Designing a minibinder for a PAP fimbrial minor pilin

A groove between two beta strands poses a double chemical problem: its edges offer backbone groups for hydrogen bonding, while its floor is largely hydrophobic. The PAP fimbrial minor pilin protein of Enterobacterales presents such a site. Our 74-residue minibinder lays a strand along it, with helices alongside. All structures and binding effects described here are computed predictions, not measurements.

Target sequence: MVHFRGKVMPPCILTLFLFTSSAQAVQQTQGWGRVNMQGAIIDTACAIAAGSREQVIDMETVPVADIIRDGHGMIKPFSIELINCVLTRSNNKLPNWKHFQVTFDGETDGTSFGVQGEAKGVALQIADGQGNIATPGKPLPLGDISLGSMQLNYAMRLVSNSQSLRAGVYSSAVRFKLDYY

Starting binder: EDRREREERFRRLEERFRERFREFAREHGRDEFDEEAFLAYLAELWEALDEAEDEDRRQRGLIVFFGFYIDEDQ

In silico complex, binder last:
């Protein structure tokens, strides 16, 4: 008489392995919307990379002689990274995204950005990668959206505001906004 | 992103500015800059950004610039 009544339960070991594999597969099902669960569906072409949303830029030292001679200091580059860029809309009956538009805003000094601190007779000027000069509160020209990731490159420099110069430390805060079309 | 996470991002921005600016200002021996007035201004800007709707808020950012404009002949 065979002892199959006392047979072991081998399926439990295989079940444990399958259980672990199933957990890994679930992590790959959804795109960007599940990673950032802020509520309703987001209808924008790109997201701003976390490191780009808040930045502190050290402009370093600019000699007074540079401002007197050239009207400006050396360029300081900075960038805004856009990620998860798509061309299709959440509503597929809408036209594809084509363009982005950046607006910089802040304290106004003529057509430049004002500064706070000891320094006088100077302001900050932002230019985009095409050489367009940003005016506080005015949108820059449209740029083309690329699928995936984009780095938006800008140049900041200290410029004369045509007032009496005074050397010193300065700071400025500049806001930016992305729009898509 | 909830309010606590957004407040933490702003606190990190303030801390980064304080560290880098104070190191820079110490190097140049300057103490006339009103850091607290600038930080109060920065906090006002952040509050205005943080009050926007979620979709609009995520499409906005804040950049702080600081530097030294030096008189080499003096």
């Amino acid at each position: 008489m065979v002892h199959f009544r006392g047979k072991v339960m081998p399926p439990c070991i295989l079940t444990l392995f399958l259980f672990t594999s199933s957990a890994q597969a679930v992590q790959q099902t959804q795109g960007w919307g599940r990673v950032n669960m802020q509520g309703a569906i987001i209808d924008t072409a790109c997201a701003i990379a976390a490191g780009s949303r808040e930045q502190v830029i050290d402009m370093e030292t600019v000699p007074v002689a540079d401002i007197i001679r050239d009207g400006h200091g050396m360029i300081k580059p900075f960038s805004i990274e856009l990620i998860n860029c798509v061309l299709t809309r959440s509503n597929n009956k809408l036209p594809n995204w084509k363009h982005f538009q950046v607006t910089f805003d802040g304290e106004t000094d003529g057509t430049s950005f004002g500064v706070q601190g000891e320094a006088k007779g100077v302001a900050l000027q932002i230019a985009d990668g095409q050489g367009n000069i940003a005016t506080p509160g005015k949108p820059l020209p449209l740029g083309d959206i690329s699928l995936g990731s984009m780095q938006l490159n800008y140049a900041m420099r200290l410029v004369s505001n045509s007032q009496s110069l005074r050397a010193g430390v300065y700071s400025s805060a500049v806001r930016f906004k992305l729009d898509y079309y | 992103e909830d309010r606590r996470e957004r407040e933490e991002r702003f606190r990190r921005l303030e801390e980064r500015f304080r560290e880098r600016f104070r190191e820079f200002a110490r190097e140049h021996g300057r103490d006339e800059f009103d850091e607290e007035a600038f930080l109060a201004y920065l906090a006002e800007l952040w509050e205005a950004l943080d009050e926007a709707e979620d979709e609009d808020r995520r499409q906005r950012g804040l950049i702080v610039f600081f530097g030294f404009y030096i008189d080499e002949d003096q």

Each design adds mutations to the reference, meaning the best binder so far, and is compared with it. Mutations are always in the binder, and target residues are labelled as such.

We begin with p.Val64Met + p.Ile70Phe, both in the strand. Val64 pairs with the backbone of target Gln55 and Ile57, while Ile70 rests against target Thr61 and Pro63. The combination is expected to hurt. Backbone pairing survives and Phe70 adds contact with target Val62, but the second helix loses contacts, perhaps from accommodating the extra bulk.

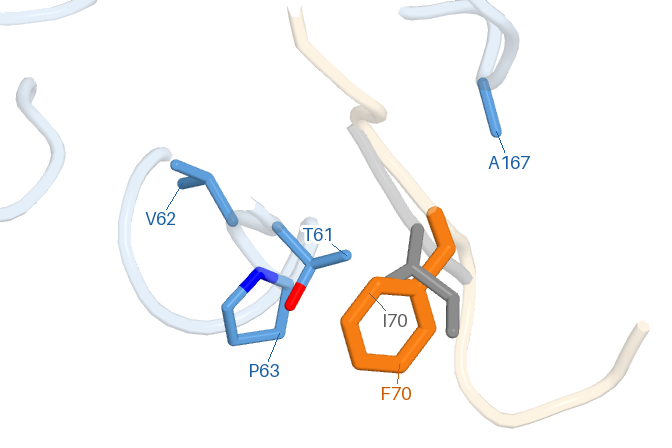
p.Ile70Phe beside target Thr61, Val62 and Pro63, with the old side chain gray, the new one orange and target residues blue. In every panel, a dashed line is a polar contact in that particular model; the discussion ignores those that don't recur across predictions.

In p.Leu49Trp + p.Leu62Phe, two leucines change, one in the second helix and one in the strand, both touching target Arg175. The calculation disfavors the pair. Phe62 keeps the old contacts, but Trp49 finds no lasting partner. The rings may fit less well around the arginine's hydrocarbon stem.

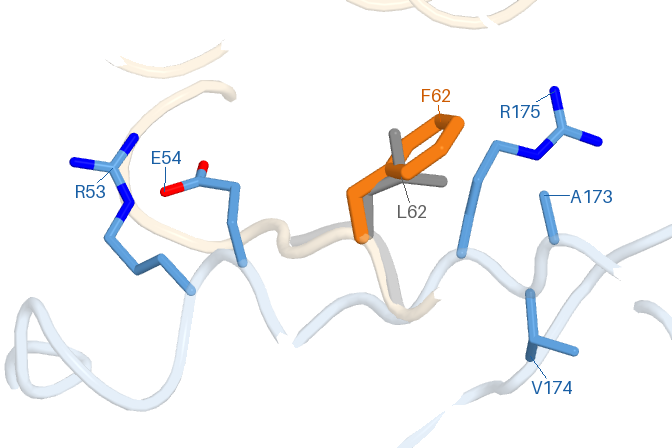
p.Leu62Phe near target Arg53, Glu54 and Arg175.

Next comes p.Glu1Thr + p.Gly61Glu + p.Phe66Tyr. Terminal Glu1 forms a salt bridge with target Arg53. In the strand, Gly61 pairs with target Phe176, and Phe66 lies against target Val56, Ile57, Asp58 and Ser171. The result is computed to be strongly unfavorable. Glu61 takes over the salt bridge but loses its backbone pairing, and the binder moves, bringing Tyr66 to target Met156. A charged side chain at 61 may dislodge the strand.

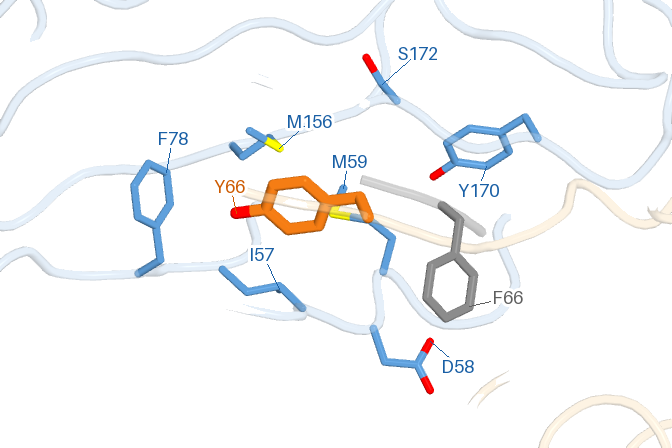
p.Phe66Tyr among target Ile57, Met156 and Ser172.

The design p.Phe21Asn + p.Glu32Pro + p.Arg58Leu alters first-helix Phe21, which touches target Val169; loop Glu32, which contacts target Glu118; and third-helix Arg58, which grazes target Ile48 and Arg53. It is expected to hurt. Leu58 reaches target Trp32, but Asn21 disengages and Pro32 only brushes target Val169. Lost hydrophobic cover on that valine is one plausible cost.

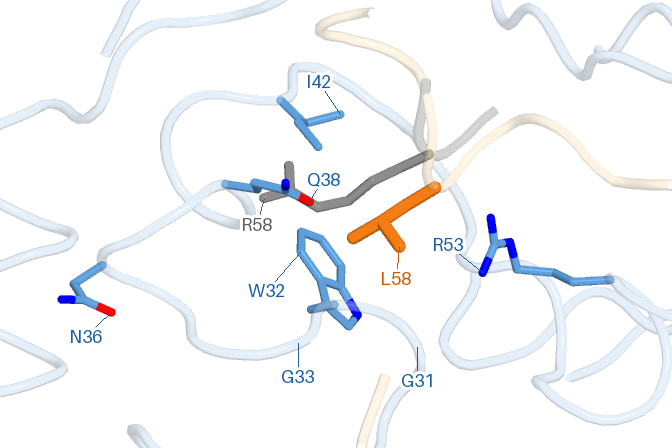
p.Arg58Leu near target Trp32, Ile42 and Arg53.

With p.Arg9Glu + p.Asp31Glu + p.Val64Ala, the strand's Val64 changes along with first-helix Arg9, which bridges to target Glu54 near the like-charged target Arg53, and loop Asp31, which skims target Glu118. This set is computed to be unfavorable. Glu9 bridges to target Arg53 instead, Glu31 has no steady partner, and Ala64 keeps its pairing. The second helix again loses contacts, so valine may help seat it.

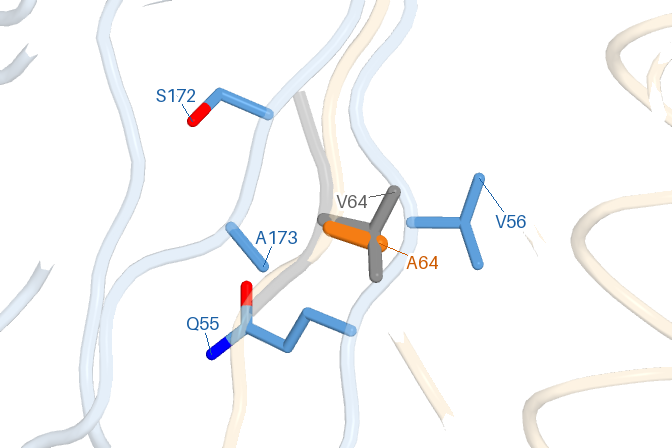
p.Val64Ala near target Gln55, Val56 and Ala173.

Now consider p.Asp2Leu + p.Gly67Val. Asp2 makes no persistent target contact, while the strand's Gly67 pairs with target Tyr170. The pair is expected to hurt badly. Leu2 remains free, whereas Val67 presses against target Met59 and Tyr170, and first-helix contacts rearrange. The groove probably has little room for a side chain here.

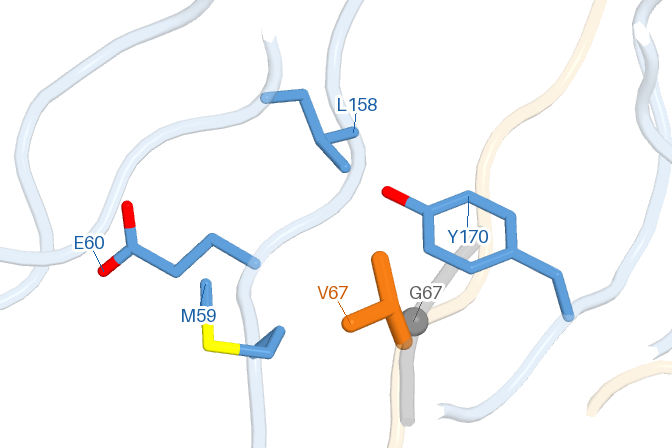
p.Gly67Val beside target Met59 and Tyr170.

In p.Gln59Tyr + p.Gly61Val + p.Gly67Val, both strand glycines change, together with Gln59 just before the strand. That glutamine touches target Thr44 and hydrogen-bonds to target Cys46, Leu178 and Tyr180. The calculation strongly disfavors this design. The binder repositions, Tyr59 retains only target Thr44, Val61 meets target Arg53 and Phe176, and Val67 loses its backbone pairing. Crowding and lost hydrogen bonds may both contribute.

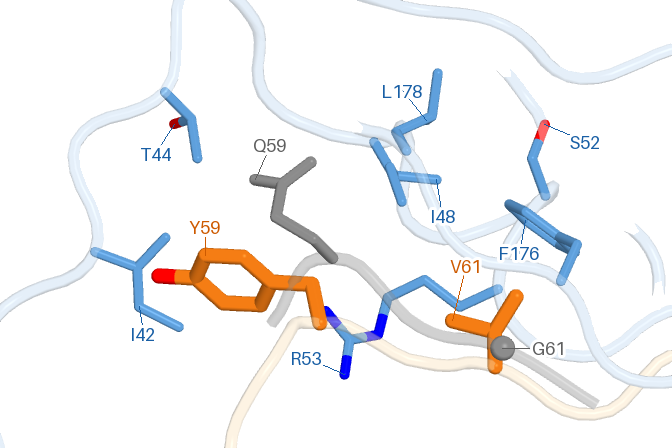
p.Gln59Tyr and p.Gly61Val near target Thr44, Arg53, Phe176 and Leu178.

The ends of the strand change in p.Arg60Ser + p.Ile70Thr. Arg60 lies against target Lys177, and Ile70 against target Thr61 and Pro63. This is expected to help, and the design becomes the reference. Ser60 makes a backbone hydrogen bond with target Arg53, while Thr70 preserves the isoleucine's contacts. Relief of repulsion between positive charges is a likely benefit, though neither mutation is tested alone.

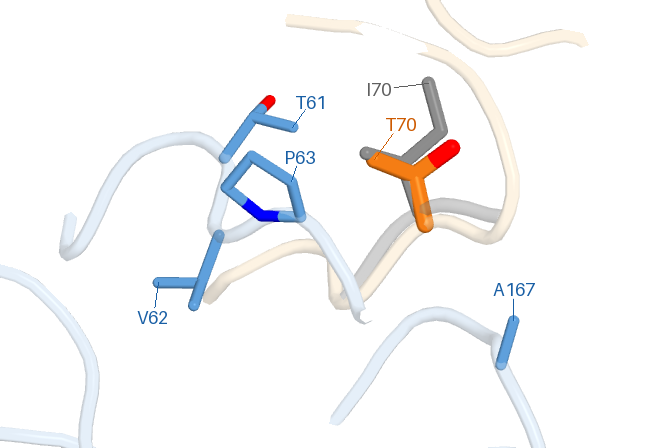
p.Ile70Thr beside target Thr61, Val62 and Pro63.

On that background comes p.Leu13Arg + p.Ile63Leu + p.Phe68Asn. First-helix Leu13 touches target Glu54. In the strand, Ile63 sits among target Gln55, Ile57, Phe78 and Phe176, and Phe68 covers target Thr61, Gly168 and Val169. The outcome is computed to be strongly unfavorable. Arg13 bridges to target Glu54 as Arg9 lets go, Leu63 trades target Ile57 for Phe104, and Asn68 loses target Gly168. Losing the ring and a strand-friendly beta-branched side chain could both matter.

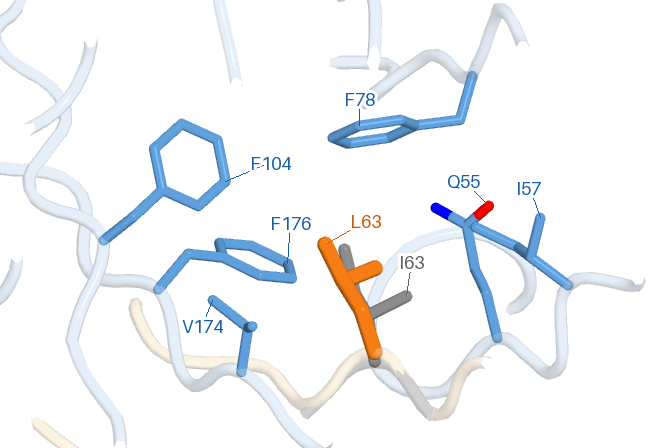
p.Ile63Leu among target Ile57, Phe78, Phe104 and Phe176.

The design p.Phe21Met + p.Phe33Ser + p.Gly67Met replaces helix and loop rings that share target Val169, plus the glycine paired with target Tyr170. It is expected to hurt considerably. Met21 makes only glancing contact, Ser33 detaches, and Met67 pairs with target Met59 instead. This again suggests a tight space at 67, though the missing rings may also count.

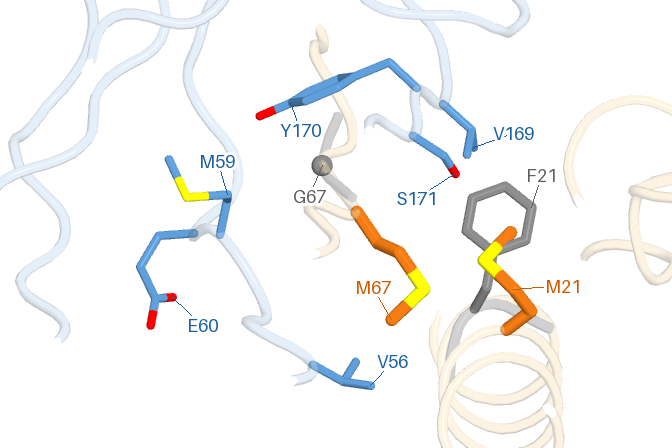
p.Gly67Met and p.Phe21Met near target Met59, Val169 and Tyr170.

In p.Arg9Phe + p.Phe66Tyr, the arginine bridging to target Glu54 changes alongside the ring spanning target Val56 to Asp58 and Ser171. The calculation disfavors this by a wide margin. Phe9 merely skims the surface, while Tyr66 keeps the same partners. The lost salt bridge could matter, as could a hydroxyl crowding the neighboring helix.

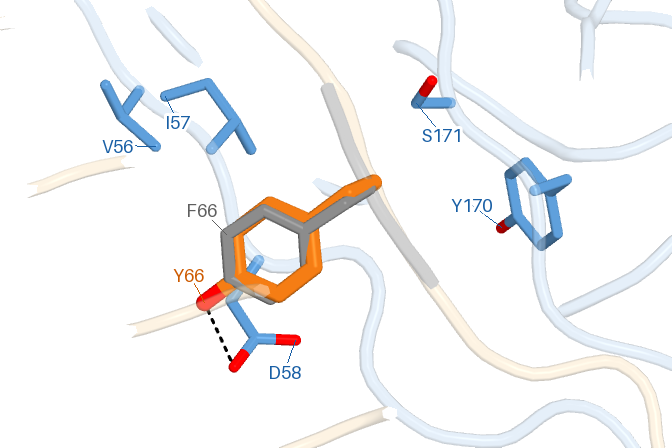
p.Phe66Tyr beside target Val56, Asp58 and Ser171.

The same ring changes in p.Phe17Ala + p.Arg20Val + p.Phe66Ile, along with first-helix Phe17, which touches target Ser171, and Arg20, which contacts and hydrogen-bonds to target Val56. The set is computed to be favorable and becomes the reference. Ala17 grazes target Val56, Val20 meets target Asp58, and Ile66 retains just its backbone pairing. Binder Leu13 now reaches target Gln55 and Val56, and binder Phe21 reaches target Ser171, suggesting that the smaller residues together let the helix settle.

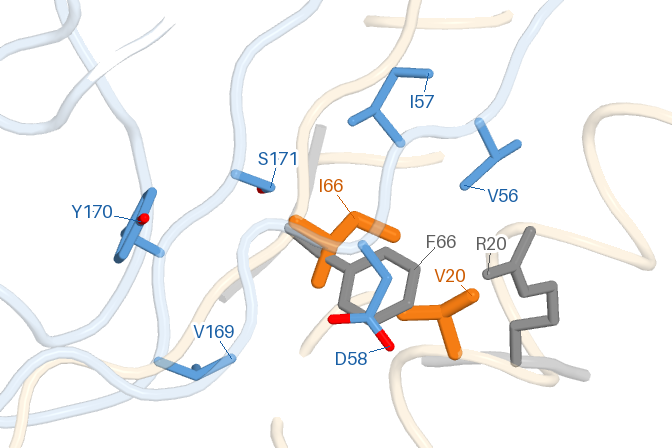
p.Phe66Ile and p.Arg20Val near target Val56, Asp58 and Ser171.

Next is p.Tyr41Arg + p.Gln59Pro + p.Leu62Phe. Second-helix Tyr41 lightly touches target Glu107, Gln116 and Ala173, Gln59 hydrogen-bonds at the groove's end, and Leu62 lies against target Arg175. These mutations are expected to hurt. Arg41 gains a salt bridge to target Glu107 and Phe62 adds target Glu54, but Pro59 touches only target Arg175. The gains apparently cannot replace the glutamine's hydrogen bonds.

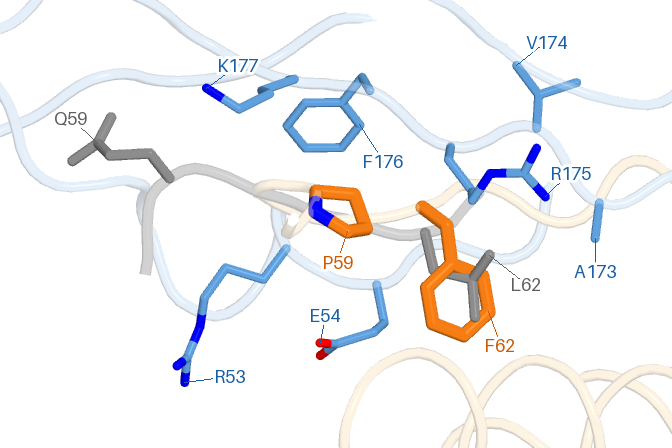
p.Leu62Phe and p.Gln59Pro near target Glu54, Arg175 and Phe176.

With p.Arg9Trp + p.Gln59Tyr + p.Val64Leu, the partners of target Glu54 and Tyr180 change, as does Val64, which now also touches target Val56. The calculation strongly disfavors the combination. Trp9 hydrogen-bonds to target Glu54, Leu64 contacts target Ala173, and Tyr59 turns to target Asp105 and Arg175. Abandoning the glutamine's site is again a likely cost.

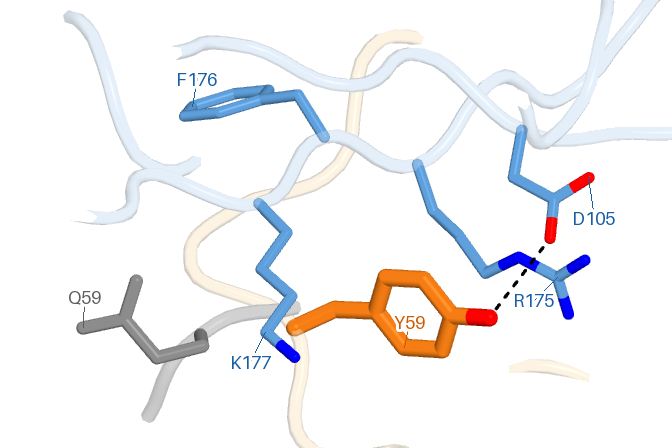
p.Gln59Tyr near target Asp105 and Arg175, with the old binder overlaid on the new pose.

In p.Arg57Gln + p.Val64Gln + p.Tyr69Phe, third-helix Arg57 starts with a backbone hydrogen bond to target Arg53, and Val64 touches target Val56. The strand's Tyr69 fills a pocket including target Ile67, Val122, Leu158 and Leu165. The design is expected to hurt greatly. All three replacements keep their contacts, and Phe69 adds target Val62, so these contacts do not explain the drop.

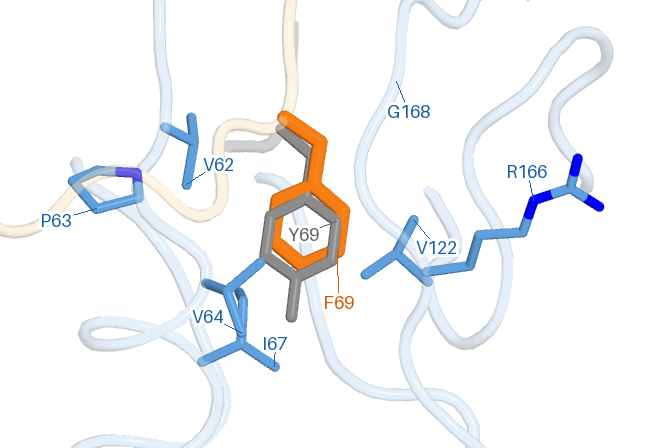
p.Tyr69Phe among target Val62, Ile67, Val122 and Arg166.

The design p.Phe24Leu + p.Ile66Val + p.Phe68Tyr alters a first-helix ring on target Asp58 and Glu60, the isoleucine paired with target Ile57 and Met59, and the ring over target Thr61, Gly168 and Val169. It is computed to be roughly neutral, and the reference stays. Leu24 keeps only target Glu60, while Val66 and Tyr68 preserve their contacts, probably because branching and aromatic shape are retained.

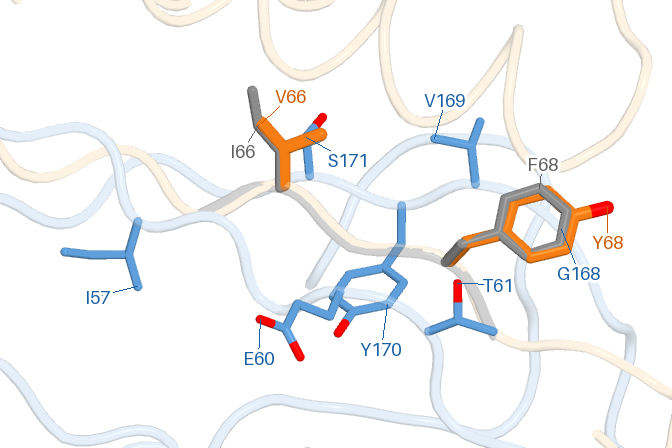
p.Phe68Tyr and p.Ile66Val near target Ile57, Thr61 and Val169.

In p.Val64Thr + p.Tyr69Thr, threonine replaces both the valine against target Val56 and the pocket-filling tyrosine. The pair is computed to be highly unfavorable. Thr64 contacts target Ala173 instead. Thr69 hydrogen-bonds to target Gly168 and touches target Tyr170 but leaves most of the pocket empty, a likely source of the loss.

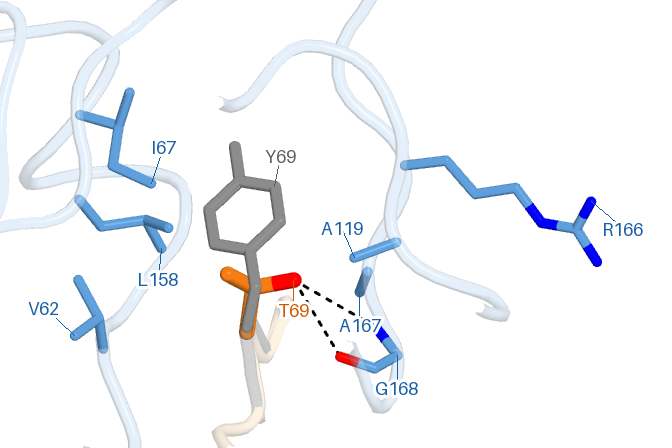
p.Tyr69Thr near target Ile67, Leu158 and Gly168.

The best binder overall carries p.Phe17Ala + p.Arg20Val + p.Arg60Ser + p.Phe66Ile + p.Ile70Thr. The calculation greatly favors it over the start and models its interface with confidence.

Final binder: EDRREREERFRRLEERAREVFREFAREHGRDEFDEEAFLAYLAELWEALDEAEDEDRRQSGLIVFIGFYTDEDQ

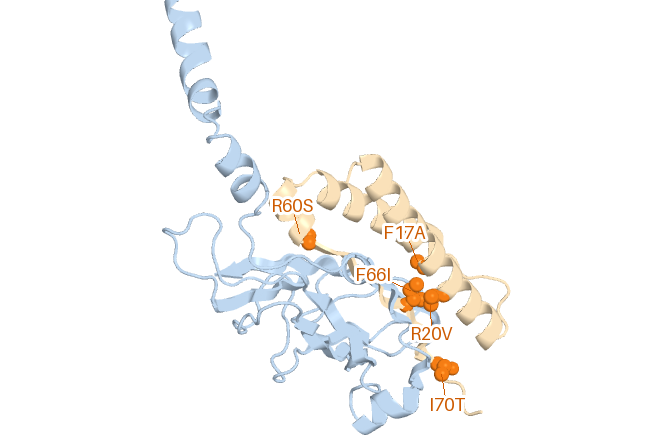
The final complex, with the target pale blue, the binder pale orange and side chains that differ from the start shown as orange spheres.

The predictions favor a binder strand paired along both edges of the groove. Binder Ile63, Phe65 and Tyr69 supply the hydrophobic anchors, although Phe65 is never varied. Gln59 hydrogen-bonds at one end, and glycines at 61 and 67 appear to suit tight spaces. Elsewhere on the strand, the favored pattern is a small uncharged residue at 60, leucine at 62, valine at 64, isoleucine or valine at 66, an aromatic ring at 68 and threonine at 70. The first helix does best with small residues at 17 and 20, Phe21 against target Val169, and Arg9 bridging to target Glu54.

Because mutations come in groups, these single-position preferences are inferences. The predictions argue against adding side chains at the strand glycines, replacing Gln59 or Tyr69, putting tyrosine at 66, or placing positive charge at 60 beside target Lys177.